Designing a minibinder against DNA-directed RNA polymerase subunit E

A phenylalanine stood at the end of a long target strand, with binder side chains gathered around its ring. It belonged to DNA-directed RNA polymerase subunit E from a mine drainage metagenome, and a 64-residue minibinder paired with that strand through backbone hydrogen bonds. All structures and binding changes here came from computation, and none was measured.

Target sequence: MGSYQDVEYTALLFRPELQEVVEGQVVEVRKFGAFVRFGPLDGLLHVSQIMDDRVNIDEHNQRLVGVETKRDLKVGYKVRARIVSLSLSEISPRDSRIGLTMRQPGLGRLEWIVEAHKKAQPKAPAGGGKVTPPKAKPAAGGGAS

Starting binder: GIKYVQNPIELRKKARKALAKFSDSIRRNMRIGTVRARVPKNMKPSELPSREGVTPDGELALAL

Backbone model:
């Protein structure tokens, strides 16, 4: 029985792409990782993709915490991540599987990125105008990513 | 197929409101375009803007 028909209509279309850097917000944390909403979609940051540290869940504070770095990830935090796997479901868009990583230069929780940028730049001496060519490479490592 | 004619003024208002929720980087990957879909014959035309789906070309049609 033909209970279907072909239609054509105008809509708002979103095209995520593999390897694209997106910014989003953590909407859920679990032991295995965190879900990040970017645009109309959610992607998974698996615990192995969050940072170069062992990551444990802190159930009391509902956050993922790096054991050595003490860096954390919690609902509401803003992050920058790269799409590393992308499988959109034509039948159910909510069953789409989007994988993210923050383990590349320039990615991570936005606060970490700002912190890393500050460390990569020597602090100019306040008022200390005499000196030195300490800025042979002031934006060195942090800016290279 | 059947072309569903939508009110372009209302469509733009809804799309603009939906876009306002997103960052510039996300909006950069959005466009207004044509969706071709197979839908139940009993689907009302007014339900098309609310339909979510993924096109064969890998684009997500957003509910408005």
């Amino acid at each position: 029985m033909g209970s279907y028909q072909d239609v054509e209509y105008t809509a708002l279309l979103f095209r995520p792409e593999l390897q694209e850097v997106v910014e989003g917000q953590v909407v859920e944390v679990r032991k295995f990782g965190a879900f990040v909403r970017f645009g109309p979609l959610d992607g998974l940051l698996h615990v192995s993709q969050i940072m170069d540290d062992r990551v444990n869940i802190d159930e009391h504070n509902q956050r993922l915490v790096g054991v050595e770095t003490k860096r954390d990830l919690k609902v509401g935090y803003k992050v920058r991540a790269r799409i590393v796997s992308l499988s959109l479901s034509e039948i159910s868009p909510r069953d789409s599987r989007i994988g993210l990583t923050m383990r590349q230069p320039g990615l991570g929780r936005l606060e970490w990125i700002v912190e890393a940028h500050k460390k990569a730049q020597p602090k100019a001496p306040a008022g200390g105008g005499k000196v030195t060519p300490p800025k042979a490479k002031p934006a060195a490592g942090g800016g290279a990513s | 197929g059947i072309k569903y004619v939508q009110n372009p003024i209302e469509l733009r208002k809804k799309a603009r409101k939906a876009l306002a929720k997103f960052s510039d980087s996300i909006r950069r990957n959005m466009r207004i375009g044509t969706v071709r879909a197979r839908v139940p014959k009993n689907m009302k035309p007014s339900e098309l803007p609310s339909r979510e789906g993924v096109t064969p070309d890998g684009e997500l049609a957003l509910a408005l």

Each mutant was made from the best design so far, called the parent, and compared with it.

1. The L62Q mutation was predicted to be detrimental. In the binder's third strand, L62 had made a backbone hydrogen bond with target L12 and rested against target L12 and P40. Glutamine kept no steady contact, the pose shifted, and binder F22 left target G39 and P40. A polar amide probably suited this nonpolar surface poorly. The starting design remained the parent.

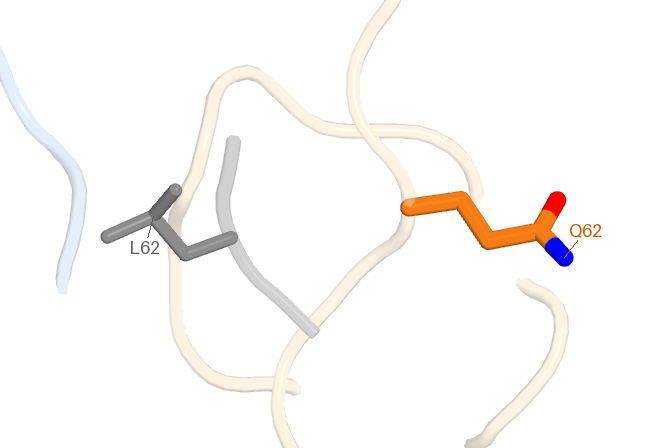
L62Q is shown with the old binder laid onto the new pose, the old side chain gray and the new one orange; target residues, blue in the close-ups, are too distant to appear here. Only one of the repeated predictions is pictured each time, with dashes for its possible hydrogen bonds; the text counts only contacts that most of the models share.

2. With E59K, modelled binding came out weaker than for the parent. Binder E59, also in the third strand, had lain against target L13 and R15 and formed a salt bridge with the arginine. Lysine put a positive charge beside that same arginine, so an attraction presumably became a repulsion.

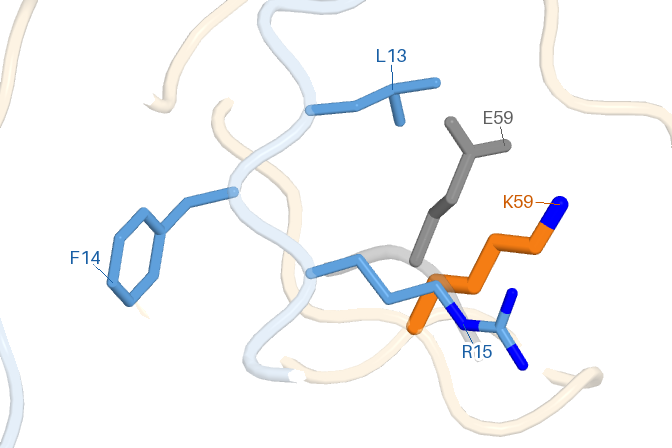
E59K is shown with target L13, F14 and R15.

3. E52I reduced predicted binding relative to the parent. The glutamate, in a binder loop, had only grazed target P93, and isoleucine found no lasting partner. Elsewhere, binder L60 lost target P93 and binder Q6 stopped packing against target T10. The effect may have been indirect, since the faint original contact explained little.

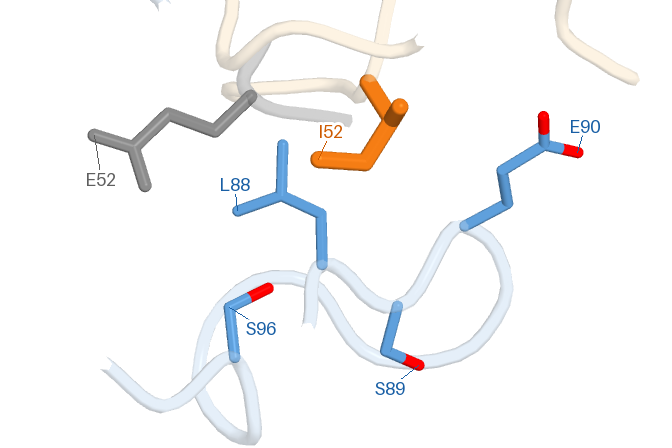
E52I is shown near target L88, S89, E90 and S96, with the old binder laid onto the new pose.

4. For F22M, the computed consequence for complex formation was a loss. From a binder loop, the ring of F22 had covered target G39 and P40, whereas methionine merely brushed target L12. Binder I26 also lost target F14, and binder L60 lost target P40. Glycine and proline offer a shallow surface on which an aromatic ring can lie, and a flexible chain probably covered it less well.

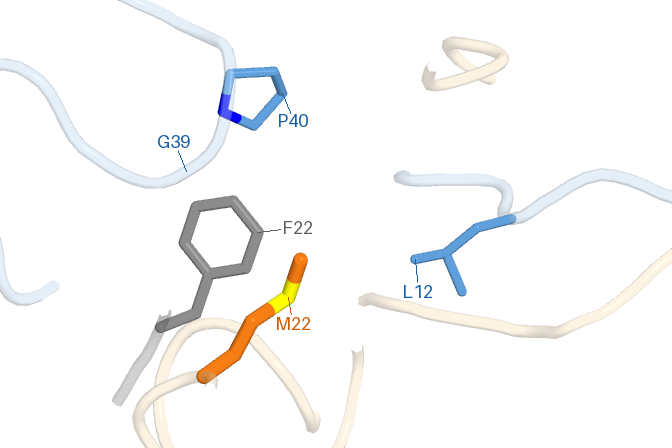
F22M is shown with target L12, G39 and P40.

5. With K41Y included, the binder was expected to track the parent closely. Like lysine, tyrosine at this loop position made a backbone hydrogen bond with target S3 and touched target S3 and Q5. It gave up packing against target Y4 and added a backbone hydrogen bond to target Q5. Reliance on the main chain may explain the tolerance. The mutation was not kept.

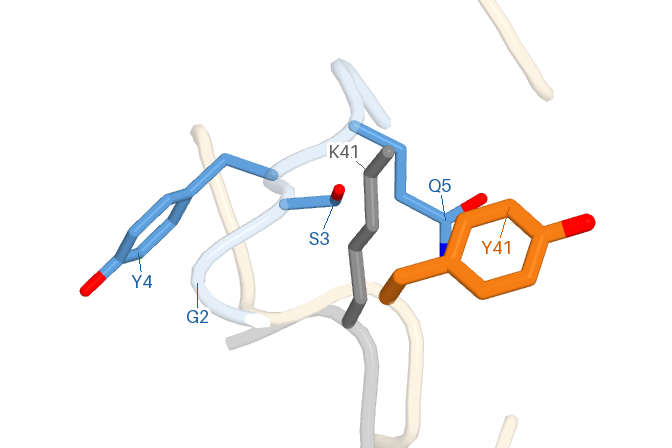
K41Y is shown with target G2, S3, Y4 and Q5.

6. The prediction for E59I was unfavorable. The binder glutamate's contacts with target L13 and R15 disappeared, including the salt bridge. Isoleucine instead met target L41 and L88 and made a backbone hydrogen bond with target F14, while binder Q6 lost its hold on target T10. The new hydrophobic contacts apparently did not repay what was lost.

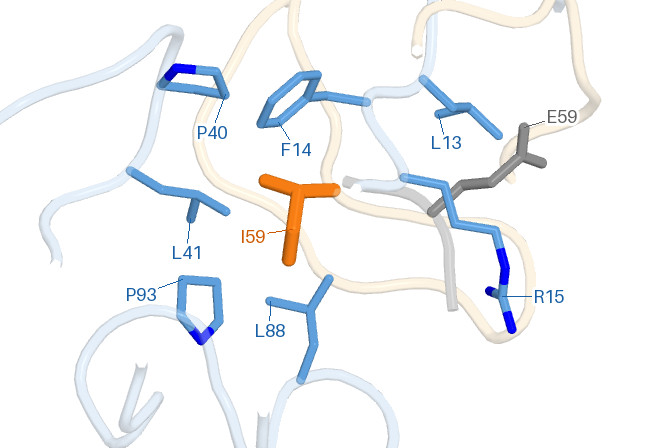
E59I is shown among target L13, F14, R15, P40, L41, L88 and P93.

7. With E59D, computed binding fell below the parent's. Aspartate retained both the salt bridge to target R15 and the packing against target L13 and R15, although binder L60 lost target P40. The contacts did not clearly explain the result. Aspartate is one methylene shorter, so reaching the arginine may have strained the strand. Charge alone seemed insufficient at this position.

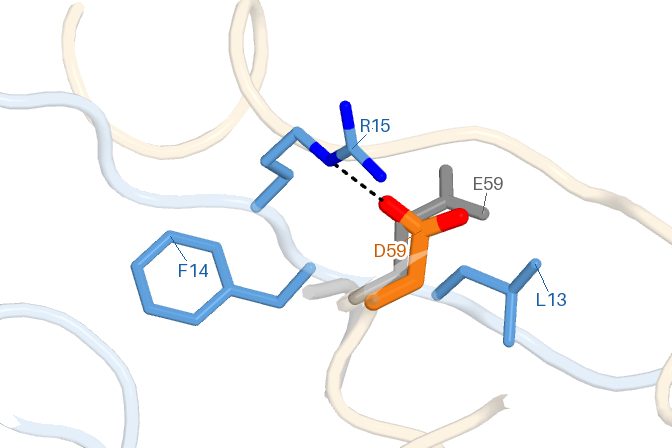
E59D is shown with target L13, F14 and R15.

8. What L60Y did to predicted binding was to reduce it. Leucine in the binder's third strand had nestled among target F14, P40, L41 and P93. Tyrosine preserved most of this, along with the backbone bond to target F14, but lost target P93. Binder N29 also lost its backbone bond with target R15, and binder L64 replaced binder Q6 at target T10. The larger, hydroxyl-bearing ring may have fitted only by disturbing other contacts.

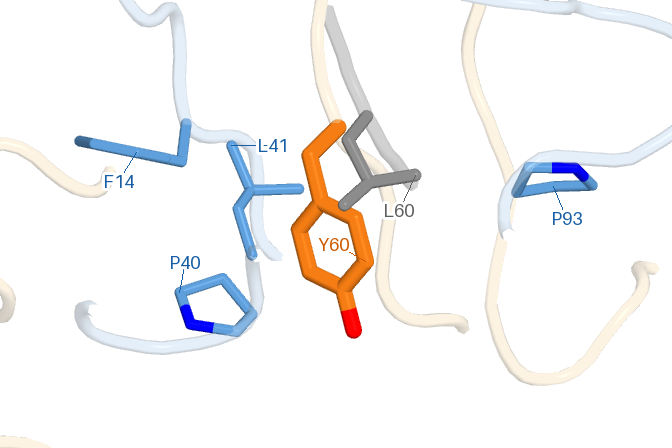
L60Y is shown with target F14, P40, L41 and P93.

9. D57E made essentially no difference to modelled complex formation. In a binder loop, D57 had formed a backbone hydrogen bond to target R15, while glutamate held no steady contact. That bond seemed to contribute little, or its loss was offset by new packing between binder R38 and target Y4. The parent was unchanged.

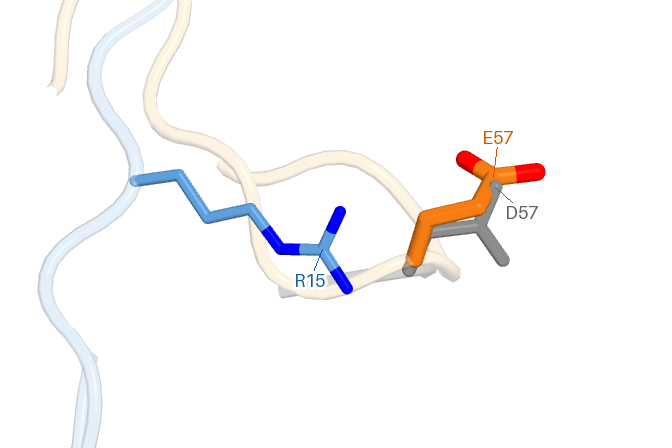
D57E is shown beside target R15.

10. A binder carrying I32R was expected to underperform the parent. Isoleucine in the binder's first strand had only skimmed target T10 and A11, and arginine did likewise while also brushing target L12. Binder K3 lost contact with target E8. These small changes offered no clear cause, though beta-branched isoleucine favors strands and may have supported the binder's own structure.

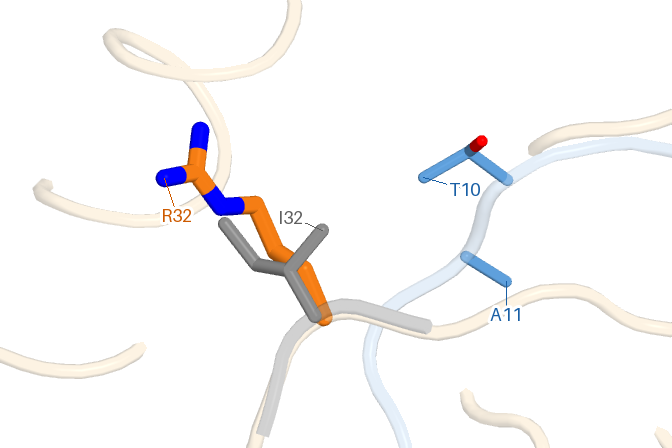
I32R is shown with target T10 and A11, with the old binder laid onto the new pose.

11. The A18I mutation was predicted to be beneficial. Alanine in the binder's first helix had hardly reached target L12, whereas isoleucine packed against it. Binder L48 also gained target V7 and binder L64 gained target A11, though binder L60 stopped packing against target F14. The larger nonpolar side chain probably filled spare room beside the target leucine. This mutant became the parent.

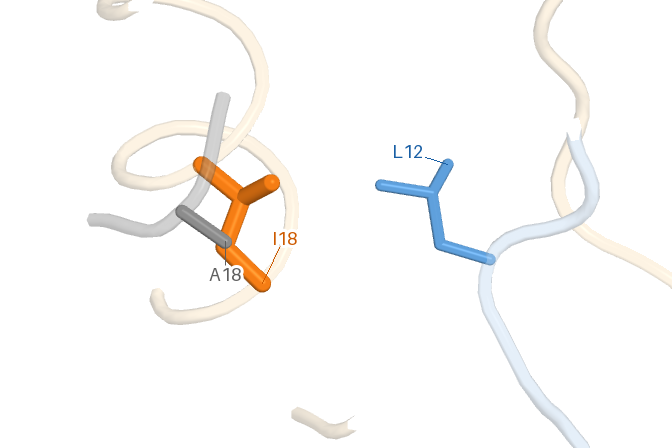
A18I is shown beside target L12.

12. With M30K, predicted binding came out far weaker than for the new parent. From the binder's first strand, M30 had reached into the patch formed by target L12, F14 and P40. The lysine mutant could not be placed reliably on the target, so its contacts were unknown. A likely cause was the cost of burying a charge among nonpolar side chains. Methionine was retained.

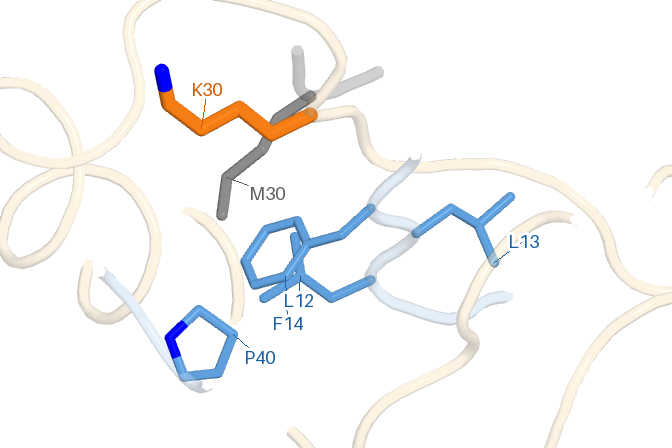
M30K is shown with target L12, L13, F14 and P40.

13. G53Y improved computed binding relative to the parent. Glycine in the binder's second strand had made glancing contact with target P93, and tyrosine touched target Y9 and P93 only lightly. Hydrogen bonds appeared from binder N29 to the backbone of target R15 and from binder K41 to target Q5, while the losses included the salt bridge between binder R38 and target D6. This mixed exchange did not settle the cause. G53Y joined A18I in the parent.

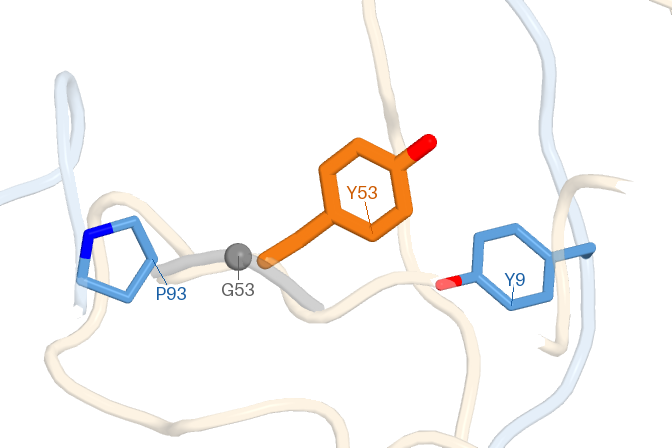
G53Y is shown with target Y9 and P93.

14. For M30F, the modelled consequence for complex formation was a gain. Phenylalanine met target L12, F14 and P40 just as methionine had, although binder L62 stopped packing against target L12. Since the partners were unchanged, the advantage probably lay in fit: a broad, rigid ring can cover more nonpolar surface and gives up less flexibility on binding. M30F was carried forward with A18I and G53Y.

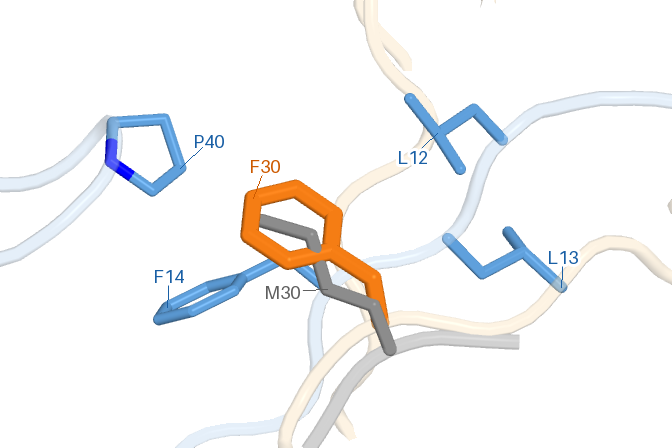
M30F is shown with target L12, L13, F14 and P40.

15. With F30V included, the binder was expected to fall far short of the parent. Valine still touched target L12 and F14 but no longer reached target P40. Binder L19 also lost target L12, and a salt bridge that the parent by then had between binder E52 and target R94 disappeared. Valine was nonpolar but apparently too short to span the patch, and phenylalanine stayed.

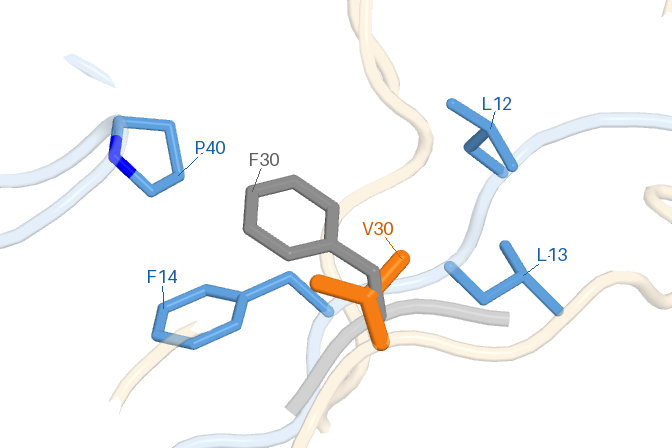
F30V is shown with target L12, L13, F14 and P40.

16. The K41T mutation was predicted to be inconsequential. Threonine reproduced lysine's packing against target S3, Y4 and Q5 and its backbone hydrogen bonds. The salt bridge between binder E52 and target R94 was lost here too, which suggested that it was not the main reason for the previous mutant's large drop. The parent stood.

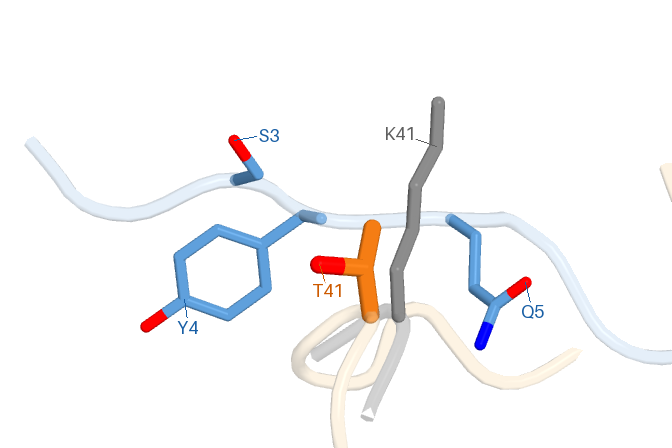
K41T is shown with target S3, Y4 and Q5.

17. With K41L, computed binding came out about equal to the parent's. Leucine kept the same backbone bonds and the same contacts with target S3, Y4 and Q5. Charged, aromatic, small polar and aliphatic residues had now performed alike, consistent with a position that worked mainly through its backbone. Lysine was retained.

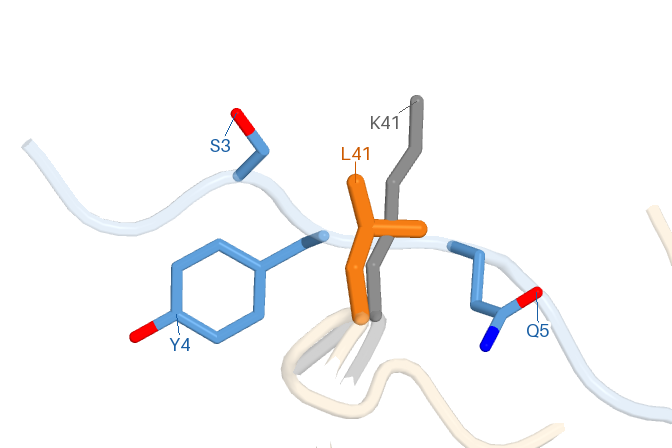
K41L is shown with target S3, Y4 and Q5.

The best design combined A18I, G53Y and M30F. It was predicted to bind far better than the starting binder, and its interface was modelled with confidence.

Final binder: GIKYVQNPIELRKKARKILAKFSDSIRRNFRIGTVRARVPKNMKPSELPSREYVTPDGELALAL

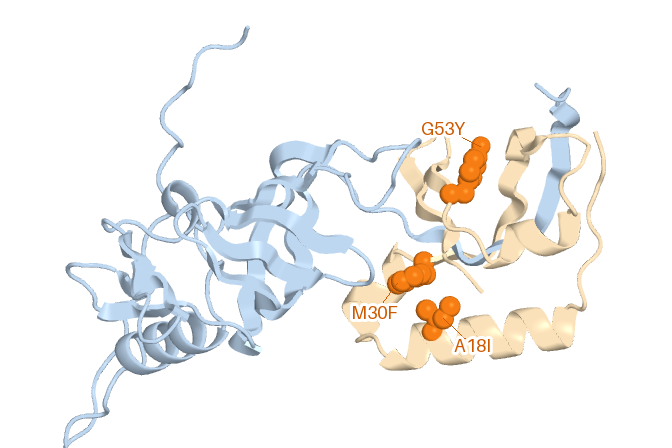
The whole final complex is shown with the target pale blue, the binder pale orange and the side chains changed by A18I, M30F and G53Y as orange spheres.

Taken together, the predictions favored a binder that paired its backbone along the target from S3 to R15 and covered the nonpolar patch at target L12, F14 and P40. Binder position 30 was the most sensitive of those tested and called for a large hydrophobic side chain, with phenylalanine the best tried. Around it, the preferred binder residues were isoleucine at 18, phenylalanine at 22 and leucines at 60 and 62. Glutamate at binder 59, facing target R15, beat every replacement, even aspartate. Tyrosine at binder 53, glutamate at 52 and isoleucine at 32 were favored for less evident reasons, while 41 tolerated varied side chains and 57 accepted either acid. The changes to avoid, by these predictions, were polar or charged groups on the nonpolar patch, a short side chain at binder 30, and a positive charge beside target R15.